# Mutating a minibinder against PduH

The starting design was a helical minibinder of 69 residues, modelled against PduH from Mycobacteriaceae.

Target: MSRDKGPTRPVIVVASVAAGPIEDAVLAGIEEEGVPFVVDRDVDRAEGADAAALARVAALRSPLGVGVGIDAAQGICVQPEKVADPMADLMSPPGAGAETARVLGHDAARICVGLPLKGAGRRGT

Starting binder: SVSAREFIRGIREANRILIERFGMRPDEGMYERLDDPEVRRRFLRYLRENHPDLYEVVMAFLEWREARR

Predicted starting complex, target first:
Amino acid sequence: MSRDKGPTRPVIVVASVAAGPIEDAVLAGIEEEGVPFVVDRDVDRAEGADAAALARVAALRSPLGVGVGIDAAQGICVQPEKVADPMADLMSPPGAGAETARVLGHDAARICVGLPLKGAGRRGT
Amino acid sequence: SVSAREFIRGIREANRILIERFGMRPDEGMYERLDDPEVRRRFLRYLRENHPDLYEVVMAFLEWREARR
């Protein structure tokens, strides 16, 4: 498997197609947990990629082993590198709102650190 | 420099201290609790005096945050 040259510092990688309130909320959630991130706008190579596909690539680049994808429809996926399949509890469909996005940001950081997840929509683990 | 493993352990330990000694709820984010400047000052002083390795981890995050503004 080819390895991308990713960040060397411990950051979550957020692969996001466009700035906006949903992205801002995700980033706020990560920052509120005290974990740094970088935003990757170079998602054109995955034109039409959904949030899960973006998150998987981001996870592989993250030194913390967690990626976040935010697609053109504003769907969100948080992907731990060690988990092969997307997890419903770590995804949000388009239109779920900034509060849900912020919780997913918290959970991205909490996966890294090993803390209990806050859970978008209060789904069980 | 701080490895990813060291960073992760440091943030986890900082969370435990904030819950146990500084009134943070378990479902609260570390930076949410540290948004209170009095808590932040007390916590940073405590870390500098008692856990200098954790102090460096927390300060690295704060420096990252400041640089991105």

All structures and binding outcomes here were computed, not measured.

The binder's first helix laid F7, I8 and I11 on a hydrophobic patch that included target P10, V35, L64 and V113. Binder residues 26 to 28 hydrogen-bonded through their backbone to target R110 and K118, and residues 30 to 32 to the backbone of target E32. In helix 4, F61, W64, R65 and R68 covered target E31 and G34 through F37.

Each design was compared with the reference, the best binder up to that point.

## G to L at position 29, R to F at 65

In predicted binding, this design lost heavily to the reference and had no reliable pose. Binder G29 had grazed target E32, E33, H106 and R110, where leucine may not have fitted. Phenylalanine could not replace R65's salt bridge to target E31.

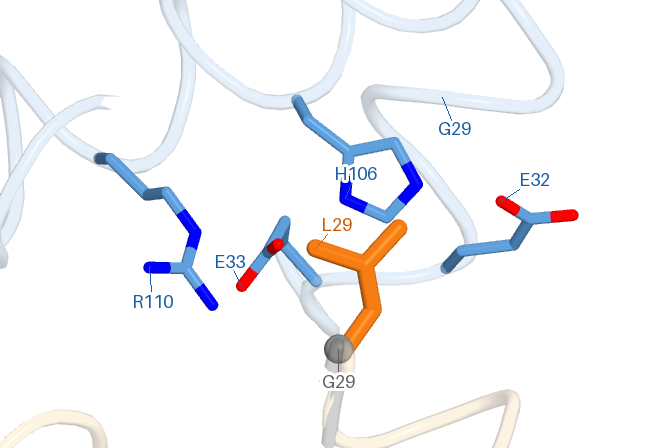
G to L at 29, overlaid on the reference pose by target G29, E32, E33, H106 and R110 (old side chain gray, new orange, target blue). These views use one predicted model apiece and draw its polar contacts as dashes; only those that persist from model to model count as bonds in the text.

## R to L at position 12, D to A at 27

With these mutations, expected binding was greatly reduced, and the binder's placement became uncertain. R12 had hydrogen-bonded to the backbone of target V113, which a leucine side chain cannot do. D27 had bonded to target K118 through its own backbone.

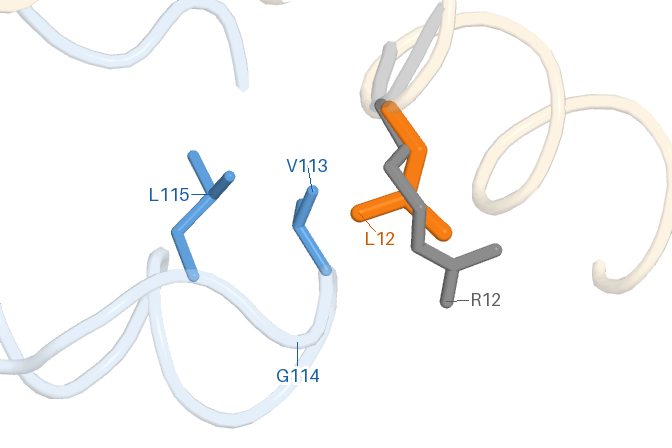
R to L at 12, overlaid on the reference pose by target V113, G114 and L115.

## D to G at position 27, F to Y at 61

Predicted affinity stood below the reference's, with no dependable pose. Tyrosine's hydroxyl may have suited F61's site on target E31, G34, V35 and P36 poorly, though the loop mutation could also have contributed.

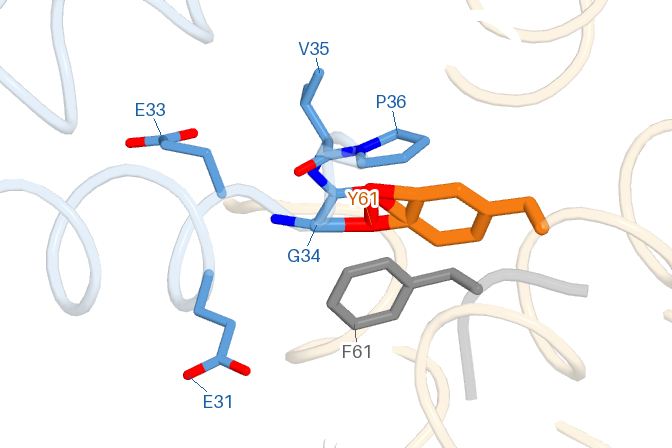
F to Y at 61, near target E31, G34, V35 and P36.

## D to Y at position 27, R to Y at 68

The modelled complex bound less tightly than the reference, and its geometry was unresolved. Rings may have been awkward in the loop beside target K118, or where R68 had rested against target F37.

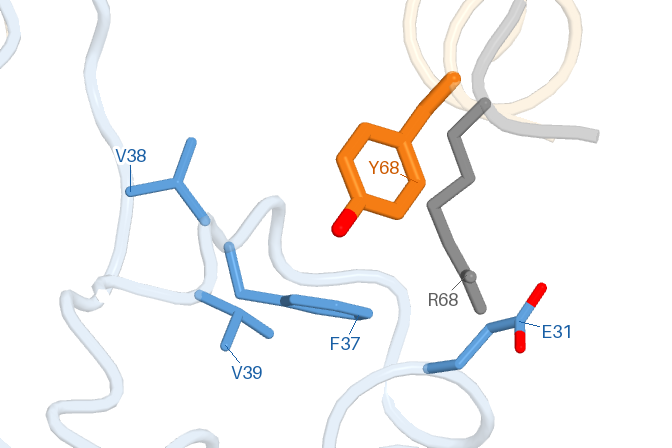
R to Y at 68, near target E31 and F37.

## P to Y at position 26, Y to H at 31

The binding prediction strongly favored the reference and left this design without a settled position. P26 had bonded to target R110 and Y31 to target E32, both through the backbone. Y31 had also leaned on that glutamate, packing that histidine perhaps could not match.

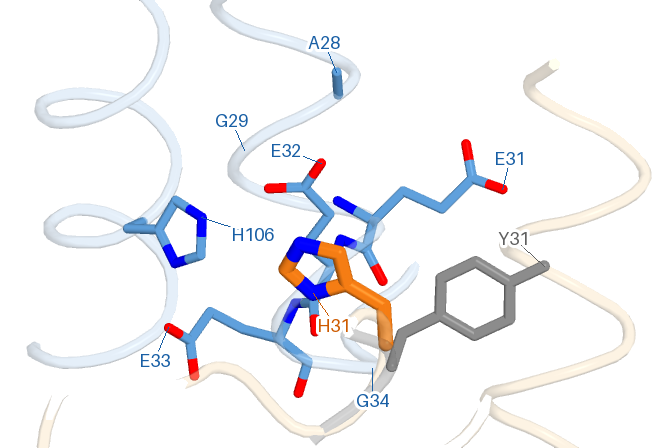
Y to H at 31, overlaid on the reference pose by target E31, E32 and G34.

## A to M at position 4, R to V at 68

These mutations sharply reduced predicted binding, and no trustworthy pose emerged. Methionine may have crowded target P63, where A4 had sat, while valine may have been too short to reach target F37.

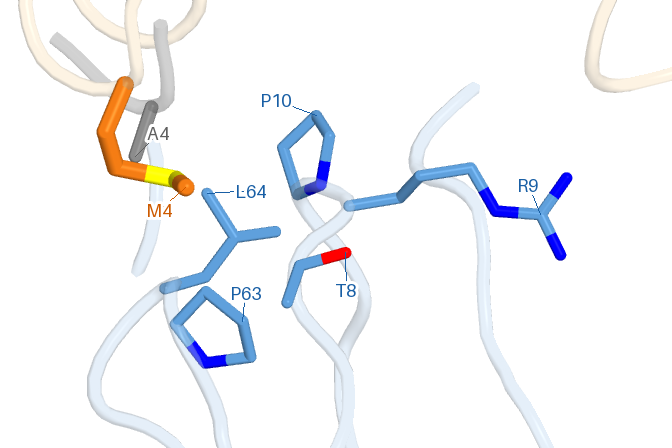
A to M at 4, near target P10, P63 and L64.

## P to D at position 26, M to L at 30

Computed affinity rose above the reference's, and this design became the new reference. Position 26 kept its backbone bond to target R110, as did position 30 to target E32, so the contacts did not explain the gain. An acid near that arginine may have helped.

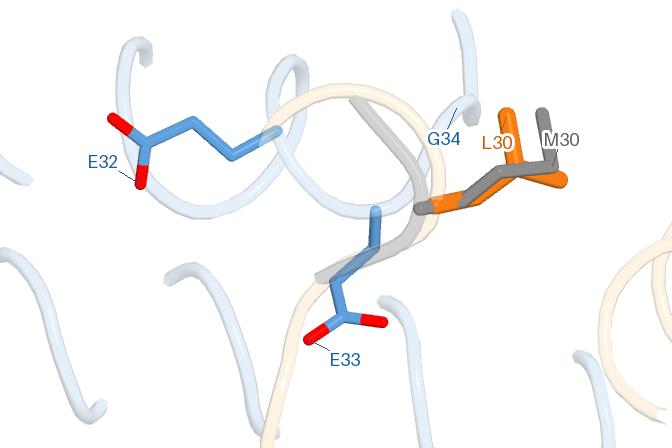
M to L at 30, near target E32, E33 and G34.

## F to L at position 7, D to E at 26

This design was predicted to bind more tightly than the reference, and replaced it. The smaller L7 kept target P10 and P36 but gave up V35 and L64. E26 retained the backbone bond to target R110, and binder R12 gained a hydrogen bond to the backbone of target G114. Either mutation could have been responsible.

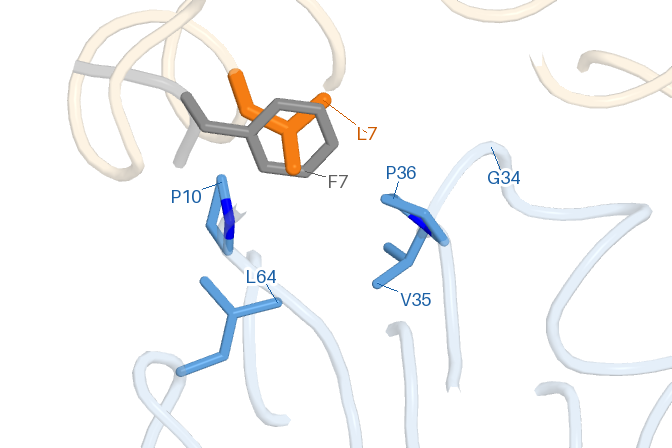
F to L at 7, near target P10, V35, P36 and L64.

## I to E at position 8, R to Q at 68

The reference held the advantage in modelled binding. E8 still touched target V113, but brought a charge to a hydrophobic surface. In the reference, R68 had paired with target E31 and lain against F37; the neutral glutamine made no lasting contact.

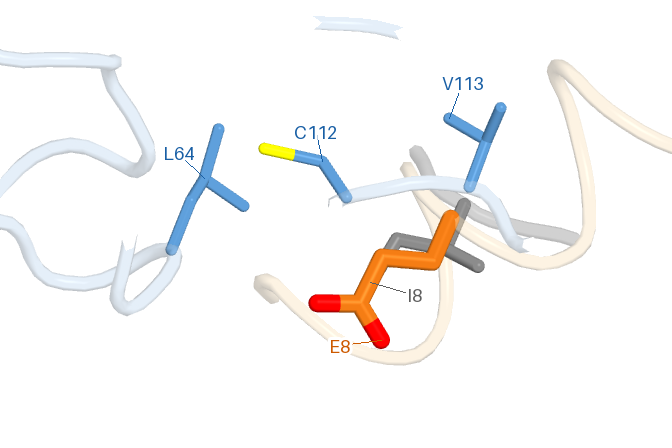
I to E at 8, near target L64, C112 and V113.

## L to F at position 7, D to R at 35

With these mutations, predicted binding was greatly enhanced, and both were carried forward. F7 recovered target V35 and L64. Where D35 had made no steady contact, R35 formed a salt bridge with target E32, despite the like charge of target R102 nearby. Elsewhere, binder N15 gained packing against target L115, while R12 lost its bond to target G114. Fuller packing and the new charge pair may both have helped.

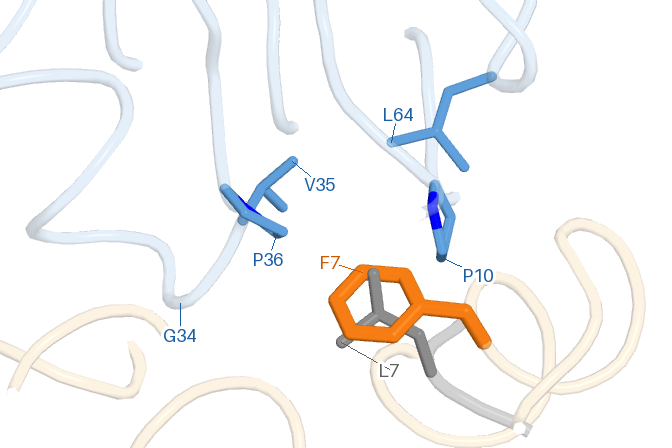
L to F at 7, near target P10, V35, P36 and L64.

## I to M at position 11, D to G at 27

Expected affinity stood about level with that of the reference, which was retained. Methionine met target V113 as isoleucine had, and glycine preserved the backbone bond to target K118, which needed no side chain.

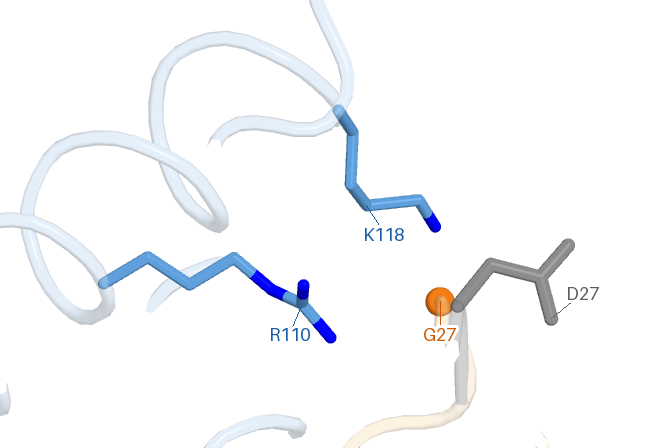
D to G at 27, near target R110 and K118.

## A to W at position 4, F to L at 61

The computed complex bound far less tightly than the reference and lacked a credible pose. Tryptophan added bulk where A4 had only brushed target P10, P63 and L64. Leucine probably covered less of target V35 and P36 than F61 had.

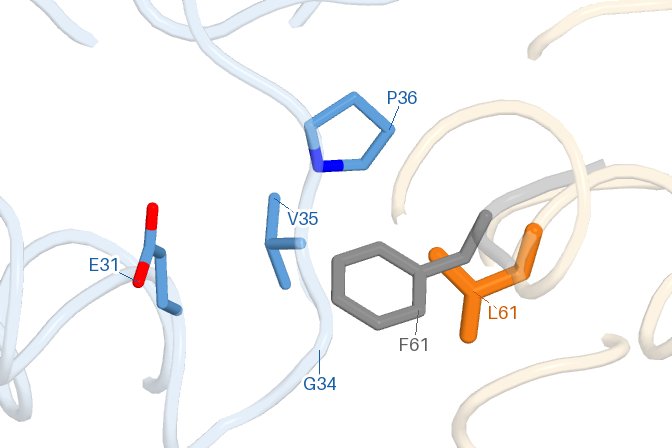
F to L at 61, near target E31, G34, V35 and P36.

## E to V at position 26, R to M at 35

On predicted binding, the reference won by a wide margin, and this design could not be placed reliably. Methionine could not keep R35's salt bridge to target E32, and valine may have disturbed the loop backbone that bonded to target R110.

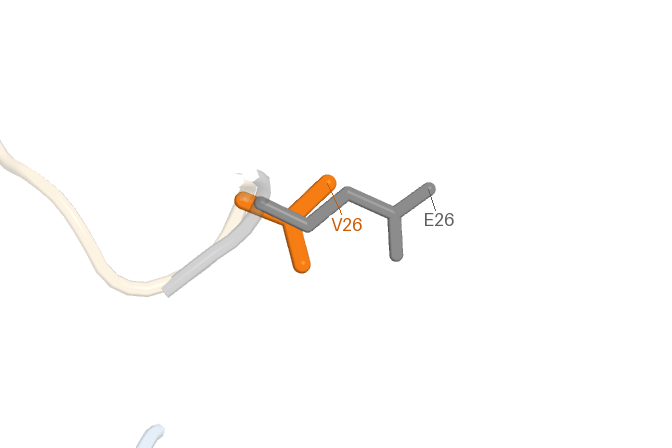
E to V at 26, with no target residue close enough to draw.

## V to I at position 2, I to L at 8

Modelled binding was roughly maintained, and the reference stayed. Position 2 still only grazed target P10, and L8 kept isoleucine's contacts with target L64, C112 and V113. Binder F7 lost touch with target L64 at little apparent cost.

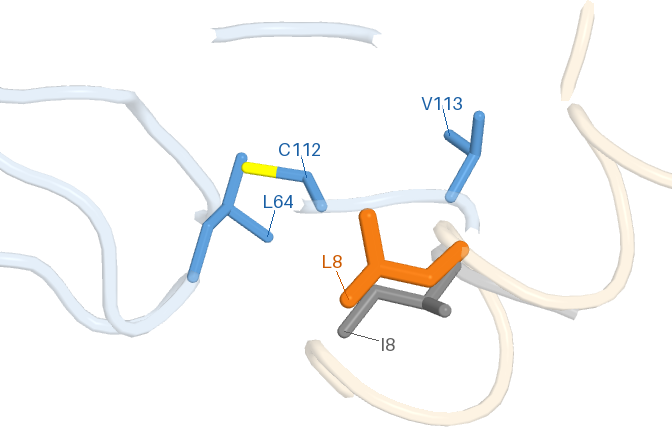
I to L at 8, near target L64, C112 and V113.

## A to K at position 4, R to M at 68

Predicted affinity fell far below the reference's, despite added contacts. Unlike alanine, K4 hydrogen-bonded to the backbone of target P63 and pressed against L64, while binder E32 gained a salt bridge to target R102. M68, however, lost arginine's contact with target F37, which may explain part of the drop.

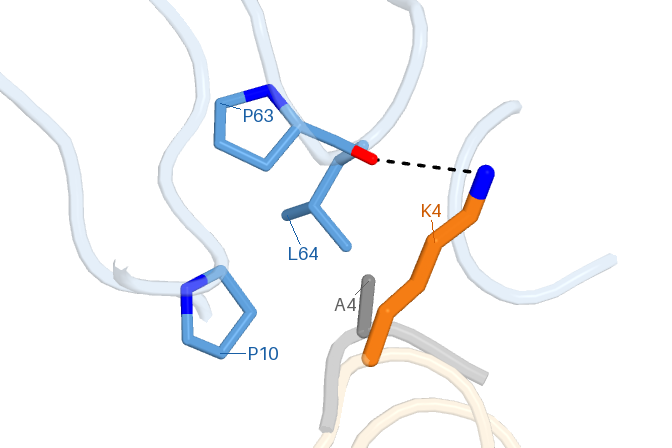
A to K at 4, near target P10, P63 and L64.

## F to D at position 7, N to L at 15

This design was expected to bind far less tightly than the reference, and its pose was uncertain. Aspartate put a charge where F7 had covered target P10, V35, P36 and L64, a likely penalty. Replacing N15 beside target L115 may also have mattered.

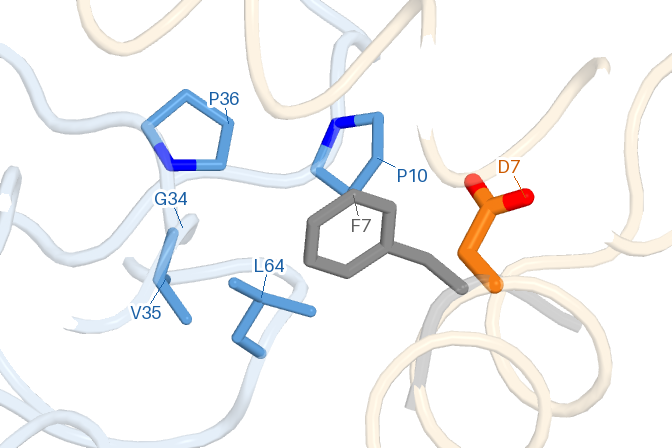
F to D at 7, overlaid on the reference pose by target P10, V35, P36 and L64.

## A to I at position 4, Y to R at 31

The reference came out far ahead in computed binding, with no convincing pose for this design. Isoleucine may have crowded target P63, and arginine removed the ring that had lain against target E31 and E32.

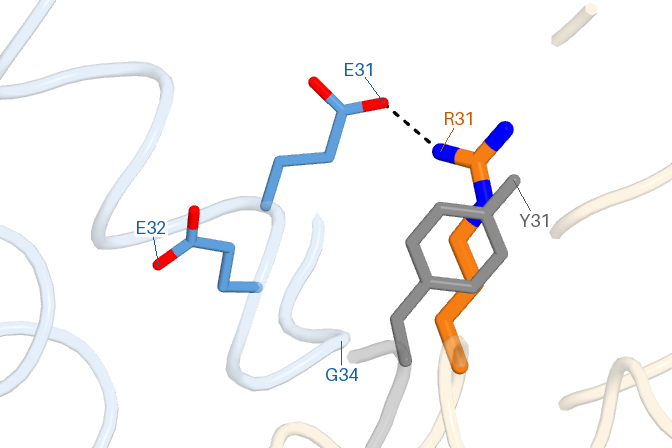
Y to R at 31, near target E31, E32 and G34.

## I to W at position 11, E to Q at 26

With these mutations, predicted binding dropped steeply. W11 kept target V113, reached G34 and hydrogen-bonded to the backbone of E33, while Q26 still bonded to target R110. But binder R35 lost its salt bridge to target E32, and F61 traded target E31 for P10, suggesting that the bulky ring shifted the binder.

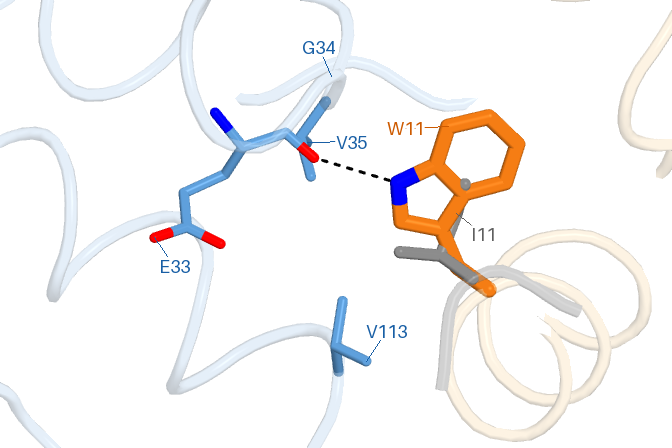
I to W at 11, near target E33, G34, V35 and V113.

## The final design

The best design carried P to E at position 26, M to L at 30 and D to R at 35. It had a confidently modelled interface and far better predicted binding than the start.

Final binder: SVSAREFIRGIREANRILIERFGMREDEGLYERLRDPEVRRRFLRYLRENHPDLYEVVMAFLEWREARR

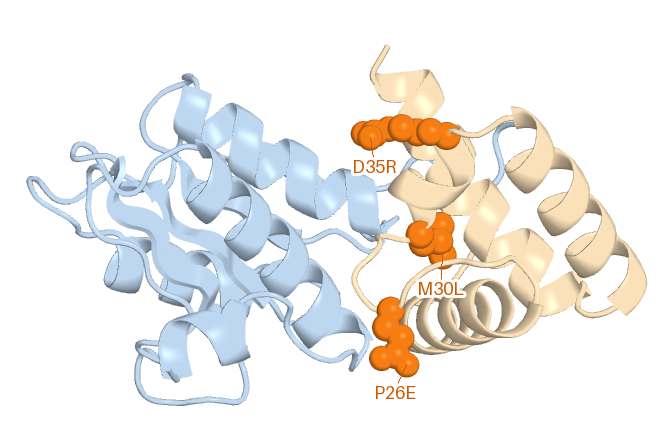
The final complex, with the target pale blue, the binder pale orange and side chains that differ from the start as orange spheres.

## What PduH wants from a binder

Mutations came in pairs, so preferences at single positions are inferences. On helix 1, the predictions favored hydrophobic side chains against the target patch around P10, L64 and V113: phenylalanine or leucine at 7, isoleucine or leucine at 8, and isoleucine or methionine at 11, with R12 bonding to the target backbone.

In the binder's middle, they favored backbone bonds to target R110, K118 and E32, along with an acid at 26, glycine at 29, leucine at 30, tyrosine at 31 and an arginine at 35 to pair with target E32. On helix 4, they favored keeping F61, R65 and R68 against the target stretch from E31 to F37, alongside W64, which was never varied.

Designs fared worse with acids at 7 or 8, tryptophan at 11, larger residues at 4, or replacements at 61 or 68, so the predictions favored avoiding these even where they added contacts.